Minibinder variants against an Actinomycetes YciI family protein

The target is a YciI family protein from Actinomycetes. Its binding site combines a helical stretch rich in methionines and aromatic residues with neighbouring strands and loops.

Target sequence: MKYMVLMAANKQGWDDMSSWSQDDMQTMFQFMEDLNAEMTKNGEMLQGIGLAGPGAMKTVQTKGDGEPIITDGPFPETKEVLAGYWILDVASEERVLELATRISLSPGKNGEPSNTPVEVHAIPDQDIDPLKL

The starting design is a helical minibinder of 75 residues: PHLNYAFFQMAFILLQYYLQGREDDFQKSLEFLVEQAEKAGRNPVDMIDAYFRTQPDLDPKTAEDIKRRAREVAQ

Modelled complex:
């Protein structure tokens, strides 16, 4: 069963990371790499990708006539900006919710749980062989 | 290949240490990044550059200095 798992952080969370100690950074890195290694070993990891953050994102919205409005950064009302995502293939929804919970517990400043929001989206299984179409 | 969240986040924090003038934290983080990249069979300079290419406002002199220092650590 395939899922897209989205990790987010608010602007304060992004700003707070600039104050982390080097030990805080290494603790976060080791926690996340151990989790990624477990998912890879279990054959669950299809993709695991970091995103550039709010300072590098653009938003695009069209108005009535299809003319695009392109702005730097998130929509003004956006409180949460995607930090990374995974595409996982797991045996059950229970498994992906366990993994998402562990991602949300990723250690932050002083090694404390970040409690970052994590979204879990089911991806329809597609067993499409283009040679059979 | 792709940078996962952990590597991307580490590169972000590394850059913040550099920009803040936190030289000791920068150097320790750079050494750790190089070690982890090599353990993963990845080129540490290429990983840092992949992050920098997503940063539209990054000073090219900063990018080149950090990459040069990463090459020195990897030797």
């Amino acid at each position: 069963m395939k899922y897209m798992v989205l990790m987010a952080a608010n602007k304060q969370g992004w700003d707070d990371m600039s104050s982390w100690s080097q030990d805080d950074m290494q603790t976060m890195f080791q926690f996340m790499e151990d989790l990624n290694a477990e998912m890879t070993k279990n054959g669950e990891m299809l993709q695991g990708i970091g995103l550039a953050g709010p300072g590098a994102m653009k938003t695009v919205q069209t108005k009535g006539d299809g003319e695009p409005i392109i702005t730097d950064g998130p929509f003004p009302e956006t409180k949460e900006v995607l930090a990374g995502y995974w595409i996982l293939d797991v045996a059950s929804e229970e498994r992906v919710l366990e993994l998402a919970t562990r991602i949300s517990l990723s250690p932050g400043k002083n090694g404390e749980p970040s409690n970052t929001p994590v979204e879990v989206h089911a991806i329809p299984d597609q067993d499409i062989d283009p040679l059979k179409l | 290949p792709h940078l996962n969240y952990a590597f991307f986040q580490m590169a972000f924090i590394l850059l913040q240490y550099y920009l803040q003038g936190r030289e000791d934290d920068f150097q320790k983080s750079l050494e750790f990044l190089v070690e982890q990249a090599e353990k993963a069979g990845r080129n540490p300079v290429d990983m840092i550059d992949a992050y920098f290419r997503t940063q539209p406002d990054l000073d090219p002199k900063t990018a080149e200095d950090i990459k040069r220092r990463a090459r020195e650590v990897a030797q």

All binding outcomes and structures described here come from computation, and none has been measured.

In the starting complex, the binder's first helix lies along target W14, M17, W20, M25, M28, F29 and M32. Just ahead of that helix, binder L3 makes a backbone hydrogen bond with target G50, and binder N4 hydrogen bonds to target E33. The binder's second helix also covers target M25 and F29, while its third helix and the following loop reach target A52 and A56. Each mutant is made from the best design so far and ranked against it for predicted binding.

F12→N + I13→V ranks lower than the starting design. In the binder's first helix, F12 rests against target W14 and M17, and I13 against target W20 and M25. The asparagine finds no steady partner, the valine only grazes target W14, and the binder adopts a different pose. Loss of hydrophobic bulk against this nonpolar patch is a likely cause, though the two mutations cannot be judged separately.

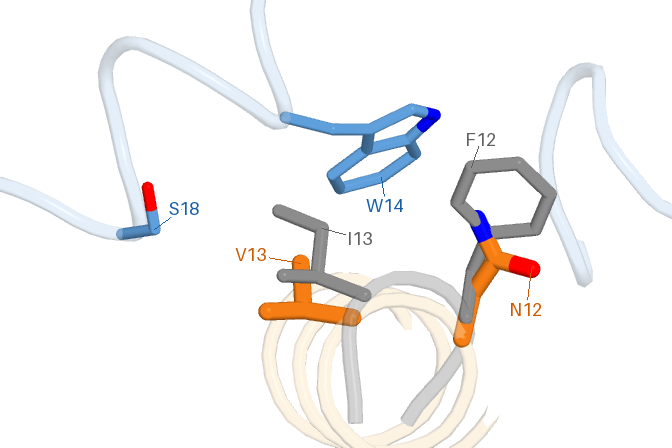
F12→N + I13→V near target W14 and S18, with the old binder laid onto the new pose, old side chains in gray, new ones in orange and target residues in blue. Throughout, dashed lines are the polar contacts of just the one model drawn; the text counts only contacts that most of the models share.

F7→L + Q16→E also ranks lower. Both first-helix positions keep their partners, target F29 for position 7 and target S18 for position 16, and binder D25 gains a contact with target Q22. The mutant gives up an aromatic ring and adds a negative charge, but the contacts do not show which matters.

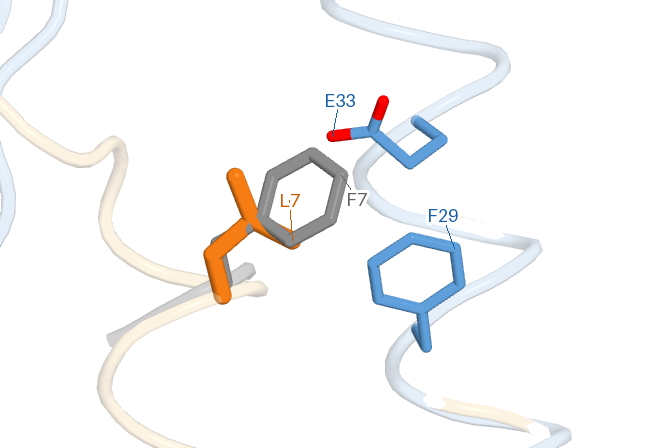
F7→L beside target F29 and E33.

Q9→A ranks higher and becomes the best design so far. The glutamine in the binder's first helix lies against target M17 and M28, whereas alanine touches only M28. A polar amide is costly to bury among methionines without a hydrogen bond partner, and alanine favors helix formation. Either effect could outweigh the lost contact.

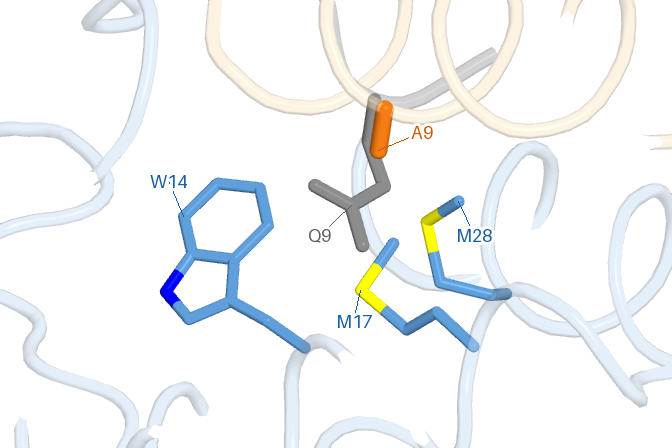
Q9→A with target W14, M17 and M28.

With A9 carried forward, F7→L on its own ranks lower. Leucine touches target F29 just as phenylalanine does, and binder A6 gains a contact with target M32, so no lost partner explains the drop. The branched side chain may simply fit less well here. The result suggests that F7→L contributes to the lower rank of the earlier pair and leaves the effect of Q16→E open.

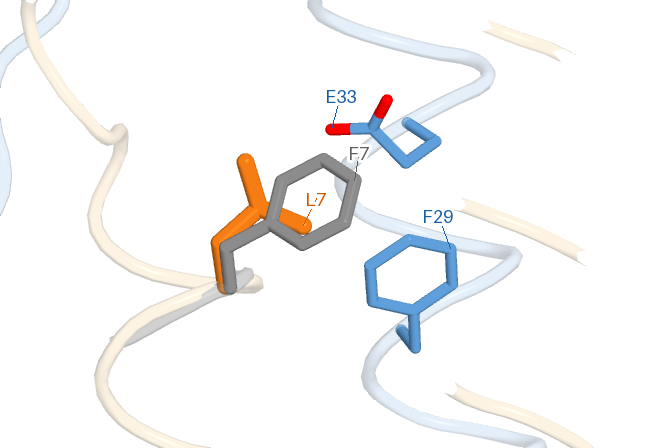
F7→L next to target F29 and E33.

The double mutant M10→I + F12→V ranks lower. Isoleucine keeps the methionine's contacts with target M25 and F29, but valine scarcely reaches target W14 and M17, which the phenylalanine covers. Binder Y5 loses target M32 and binder F8 loses target L51 and A52, while binder D25 and S29 gain hydrogen bonds to target Q22. Both mutants that shrink binder F12 rank lower, which points to a use for its large ring, although neither isolates it.

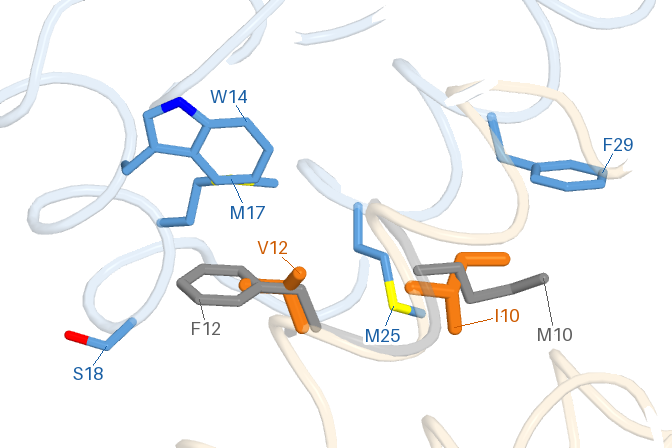
M10→I + F12→V among target W14, M17, S18, M25 and F29.

A6→H ranks far lower. Near the start of the binder's first helix, alanine sits against target F29 and E33. Histidine keeps these partners, reaches target M28 and M32, and hydrogen bonds to E33. Its neighbours fare less well: binder N4 loses its own bond to target E33, binder Y5 loses target M32, and binder F8 loses target L51. The likely reading is that the ring crowds a place where the helix runs close to the target, gaining contacts at the expense of the surrounding fit.

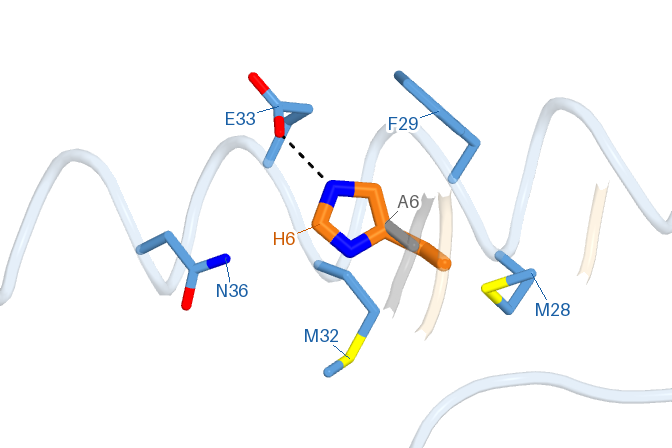
A6→H with target M28, F29, M32, E33 and N36.

F32→H, in the binder's second helix, likewise ranks far lower. Histidine meets the same target residues as phenylalanine, M25, Q26 and F29, but farther away binder Y5 parts from target M32 and binder F8 from target L51 and A52. A smaller, more polar ring is probably a poor match for this largely hydrophobic surface. Touching the same residues does not make two side chains equivalent.

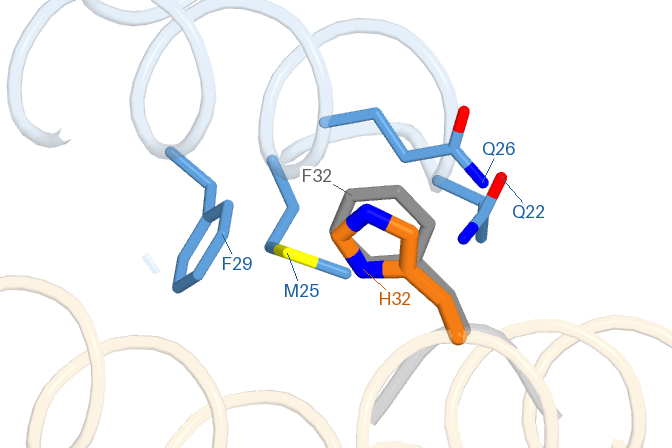
F32→H against target Q22, M25, Q26 and F29.

A6→M + M10→Y ranks far lower as well. Binder position 6 keeps target F29 and exchanges target E33 for M32. Tyrosine at binder position 10 keeps target M25, leaves F29 and hydrogen bonds to Q22. At the strands, binder Y5 trades target M7 for I49, binder H2 loses I49, and the backbone bond between binder L3 and target G50 disappears. The two larger side chains may lever the start of the helix out of place.

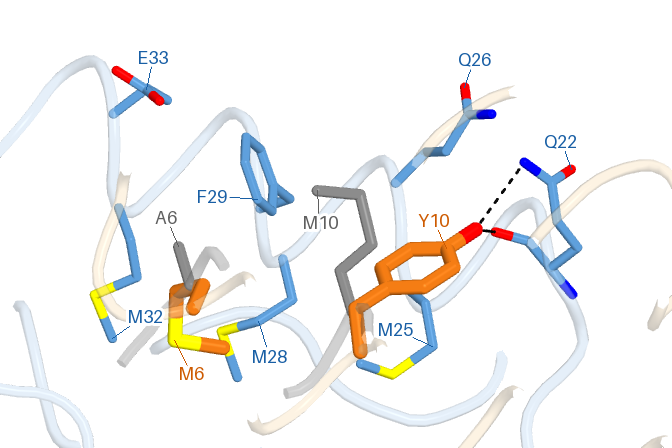
A6→M + M10→Y with target Q22, M25, Q26, M28, F29, M32 and E33.

Taken alone, M10→Y ranks far lower. The tyrosine retains the methionine's partners, target M25 and F29, and adds a contact with target Q26 and a hydrogen bond to target Q22. Binder Y17 and S29 also gain bonds to Q22, but binder I13 loses target W20 and binder F8 loses target L51 and A52. A rigid, bulky ring seems to disturb packing that flexible methionine allows. Because this mutation is enough for a large drop, the previous mutant says little about A6→M.

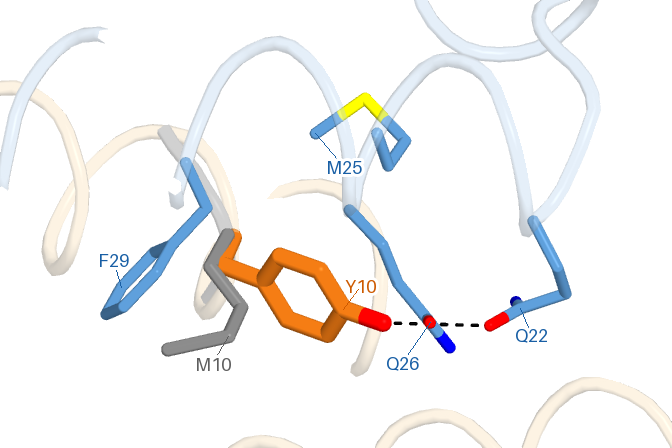
M10→Y beside target Q22, M25, Q26 and F29.

A6→F + S29→W ranks far lower, and the pose shifts. Where alanine meets target F29 and E33, phenylalanine reaches target M17, M25, M28, F29 and M32. In the binder's second helix, a serine that only brushes target Q22 and M25 becomes a tryptophan lying against both and against target S21. Binder L3 and N4 lose their hydrogen bonds to target G50 and E33, and binder Y5 moves from target M7 to W14 and G50. This fits crowding at binder position 6, though the tryptophan may contribute.

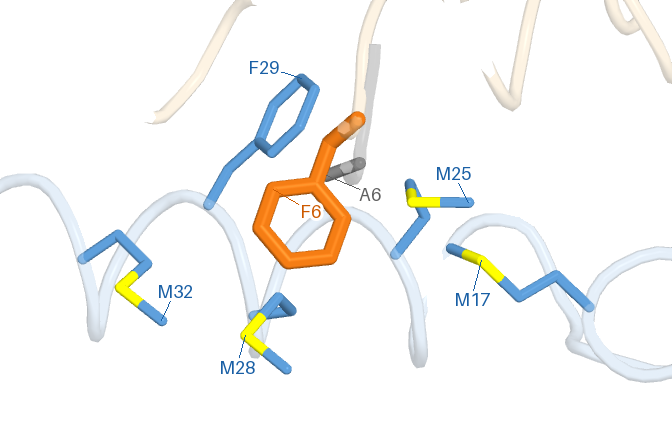
A6→F with target M17, M25, M28, F29 and M32, the old binder laid onto the new pose.

Y17→V + F32→H ranks far lower. Before the change, binder Y17 hydrogen bonds to the target backbone at W20, S21 and Q22, and binder F32 covers target M25, Q26 and F29. The mutant cannot be placed reliably on the target, so its contacts are unknown. F32→H causes a large drop by itself, which leaves the valine's share uncertain.

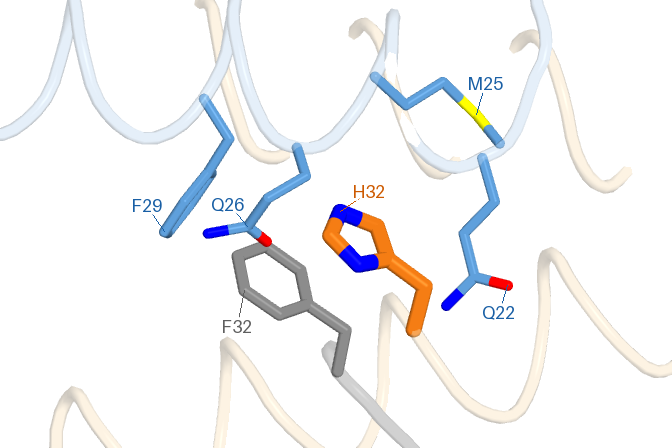
F32→H with target Q22, M25, Q26 and F29.

N4→Q + F32→M also ranks far lower, again without a trustworthy model of the complex. One mutation lengthens the binder amide that bonds to target E33. The other replaces the ring over target M25, Q26 and F29 with a flexible chain. Hydrophobicity alone may not suffice at binder position 32, but the change at position 4 could equally be responsible.

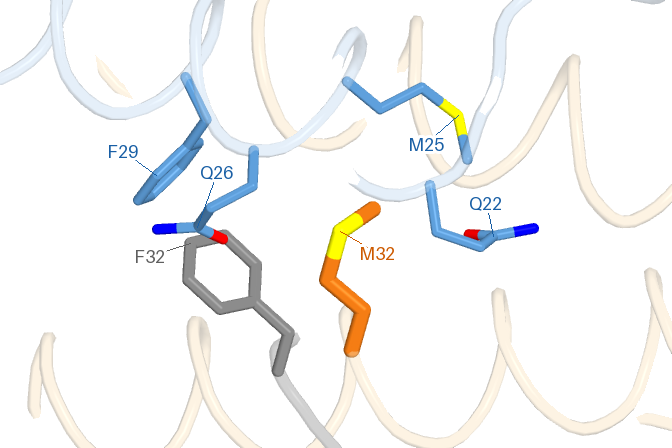
F32→M near target Q22, M25, Q26 and F29.

F8→V ranks higher and joins A9 in the best design so far. Phenylalanine at this first-helix position touches target G50, L51 and A52, while valine touches only G50. The contacts alone do not explain the gain. Since glycine has no side chain, the target surface there is backbone, and a compact hydrophobic residue may settle against it more easily than a large ring.

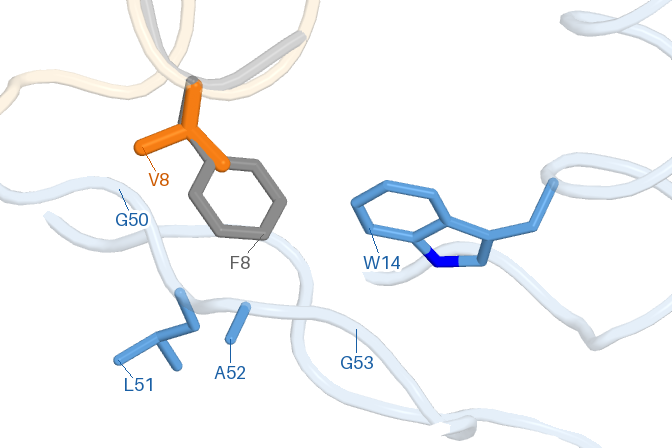
F8→V with target W14, G50, L51, A52 and G53.

Q36→L ranks lower. Both side chains reach target F29 from the binder's second helix, and the only other change is that binder A6 loses target E33. The cause is unclear from these contacts, but a more hydrophobic neighbour for target F29 is evidently not always favored.

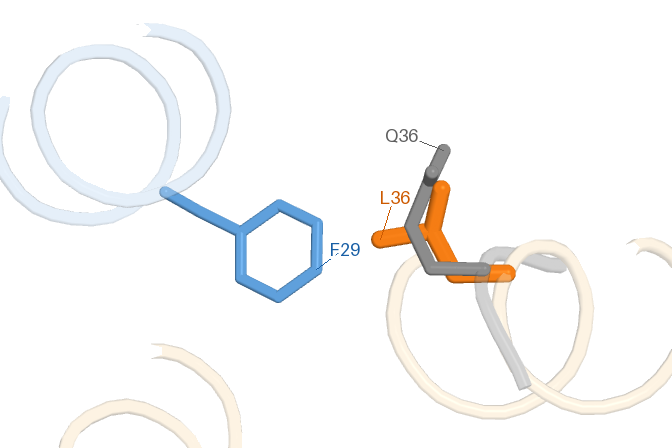
Q36→L beside target F29.

F7→W + Y17→M ranks higher, and both mutations are carried forward. Tryptophan keeps the phenylalanine's contact with target F29. At the other end of the first helix, methionine gives up the tyrosine's hydrogen bonds to the backbone of target W20, S21 and Q22, and instead rests against S21 and Q22. The broader ring may cover F29 better, or the flexible methionine may suit the turn in the target chain, but neither is tested alone. Binder A6 loses target E33 here too, making that loss a weak explanation for the Q36→L result.

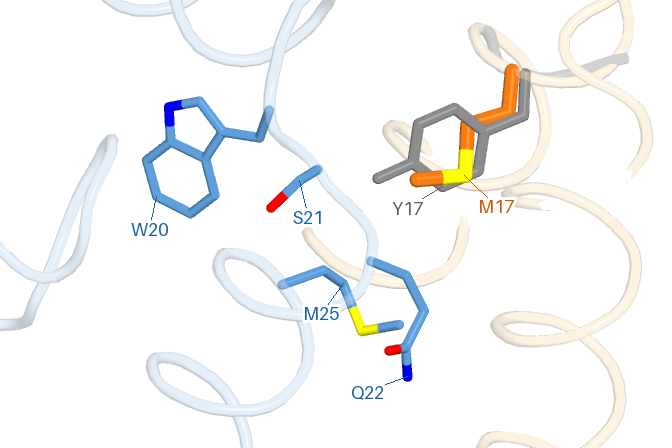
Y17→M with target W20, S21, Q22 and M25.

Q55→V ranks about the same and is not kept. The glutamine, in the loop after the binder's third helix, hydrogen bonds to the backbone of target A52, whereas valine has no lasting contact with the target. Binder P56 gains target G55, and binder Y5 loses target M32. The hydrogen bond appears to add little, perhaps because water can satisfy the same groups.

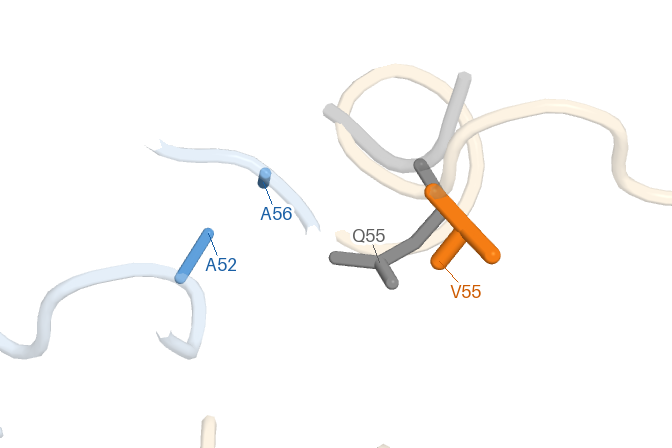
Q55→V near target A52 and A56.

Y5→F + W7→S leaves the rank essentially unchanged, so the best design so far stands. Without its hydroxyl, binder position 5 keeps target M7 and A83 but loses target M32, which binder A6 picks up. Serine only skims target F29, where tryptophan makes full contact. The two effects could offset each other, or both could be small. Either way, a large ring at binder position 7 is not essential in this setting, so size alone is unlikely to explain the earlier leucine results.

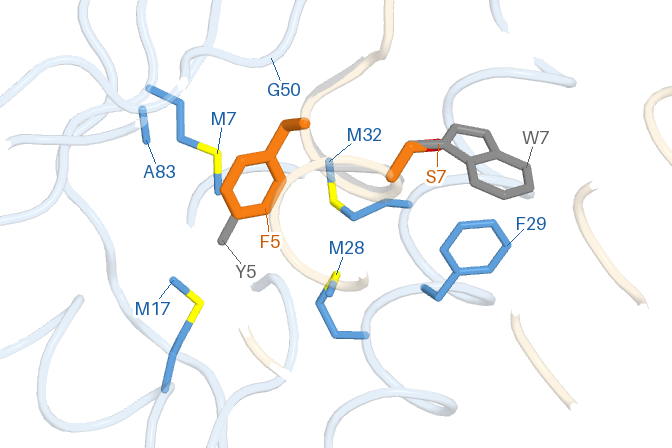
Y5→F + W7→S among target M7, M17, M28, F29, M32, G50 and A83.

Q20→E ranks about level with the best design so far and is not adopted. At the end of the binder's first helix, glutamine hydrogen bonds to the backbone of target S18, while glutamate makes only glancing contact. A carboxylate cannot donate a hydrogen bond as an amide can, which may explain why the bond goes, but the loss seems to cost little.

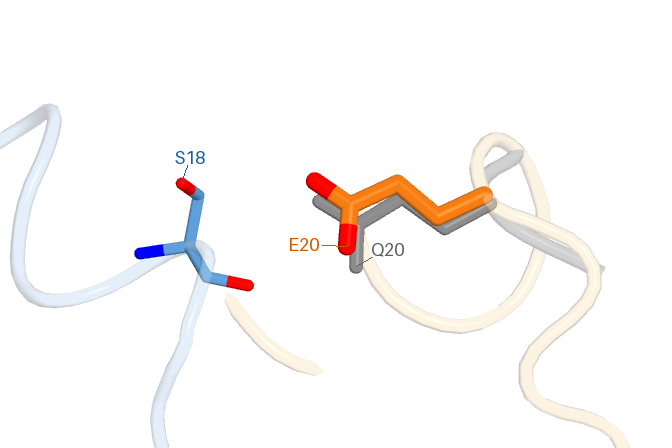
Q20→E beside target S18.

T54→M makes no appreciable difference to the rank and is not kept either. Threonine and methionine both touch target A52 from the binder's third helix. The longer side chain finds no new partner, which suggests there is little for it to fill.

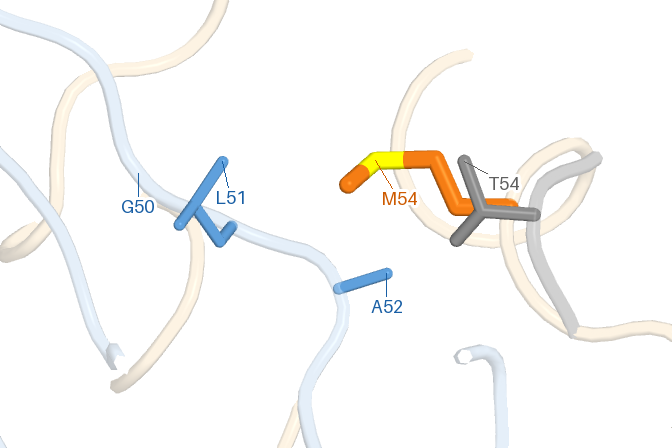
T54→M with target G50, L51 and A52.

The best design overall carries F7→W + F8→V + Q9→A + Y17→M. It ranks far higher than the starting design for predicted binding, and its interface is modelled with confidence.

Final sequence: PHLNYAWVAMAFILLQMYLQGREDDFQKSLEFLVEQAEKAGRNPVDMIDAYFRTQPDLDPKTAEDIKRRAREVAQ

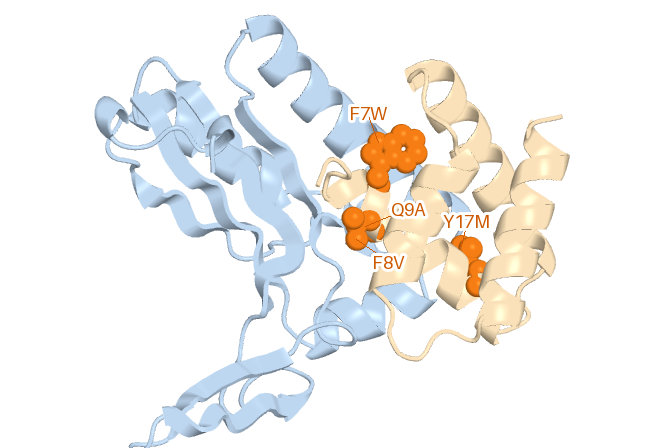
The whole final complex, with the target in pale blue, the binder in pale orange and the side chains that differ from the start as orange spheres.

The predictions favor a binder whose first helix fits closely along the target's methionine-rich surface, with small and large side chains each in their place. Small residues suit binder position 6, where alanine faces target F29, position 8, where valine meets target G50, and position 9, where alanine meets target M28. Larger hydrophobic residues appear to carry the rest: binder M10 and F32 over target M25 and F29, binder F12 over target W14 and M17, and binder I13 against target W20 and M25. The evidence for F12 and I13 comes only from paired mutations.

The top-ranked design also keeps an aromatic residue at binder position 5 against target M7 and A83, along with the hydrogen bonds from binder L3 and N4 to target G50 and E33. One or both of these bonds are missing in several mutants that rank far lower. Binder W7 and M17 are favored as a pair, while binder positions 20, 54 and 55 tolerate the substitutions tried.

On the binder, the predictions argue against bulk at position 6, tyrosine at 10, histidine at 32, leucine at 7 or 36, and probably smaller side chains at 12 and 13. They favor side chains that fit the available space and match its nonpolar character over those that add contacts or hydrogen bonds while displacing their neighbours.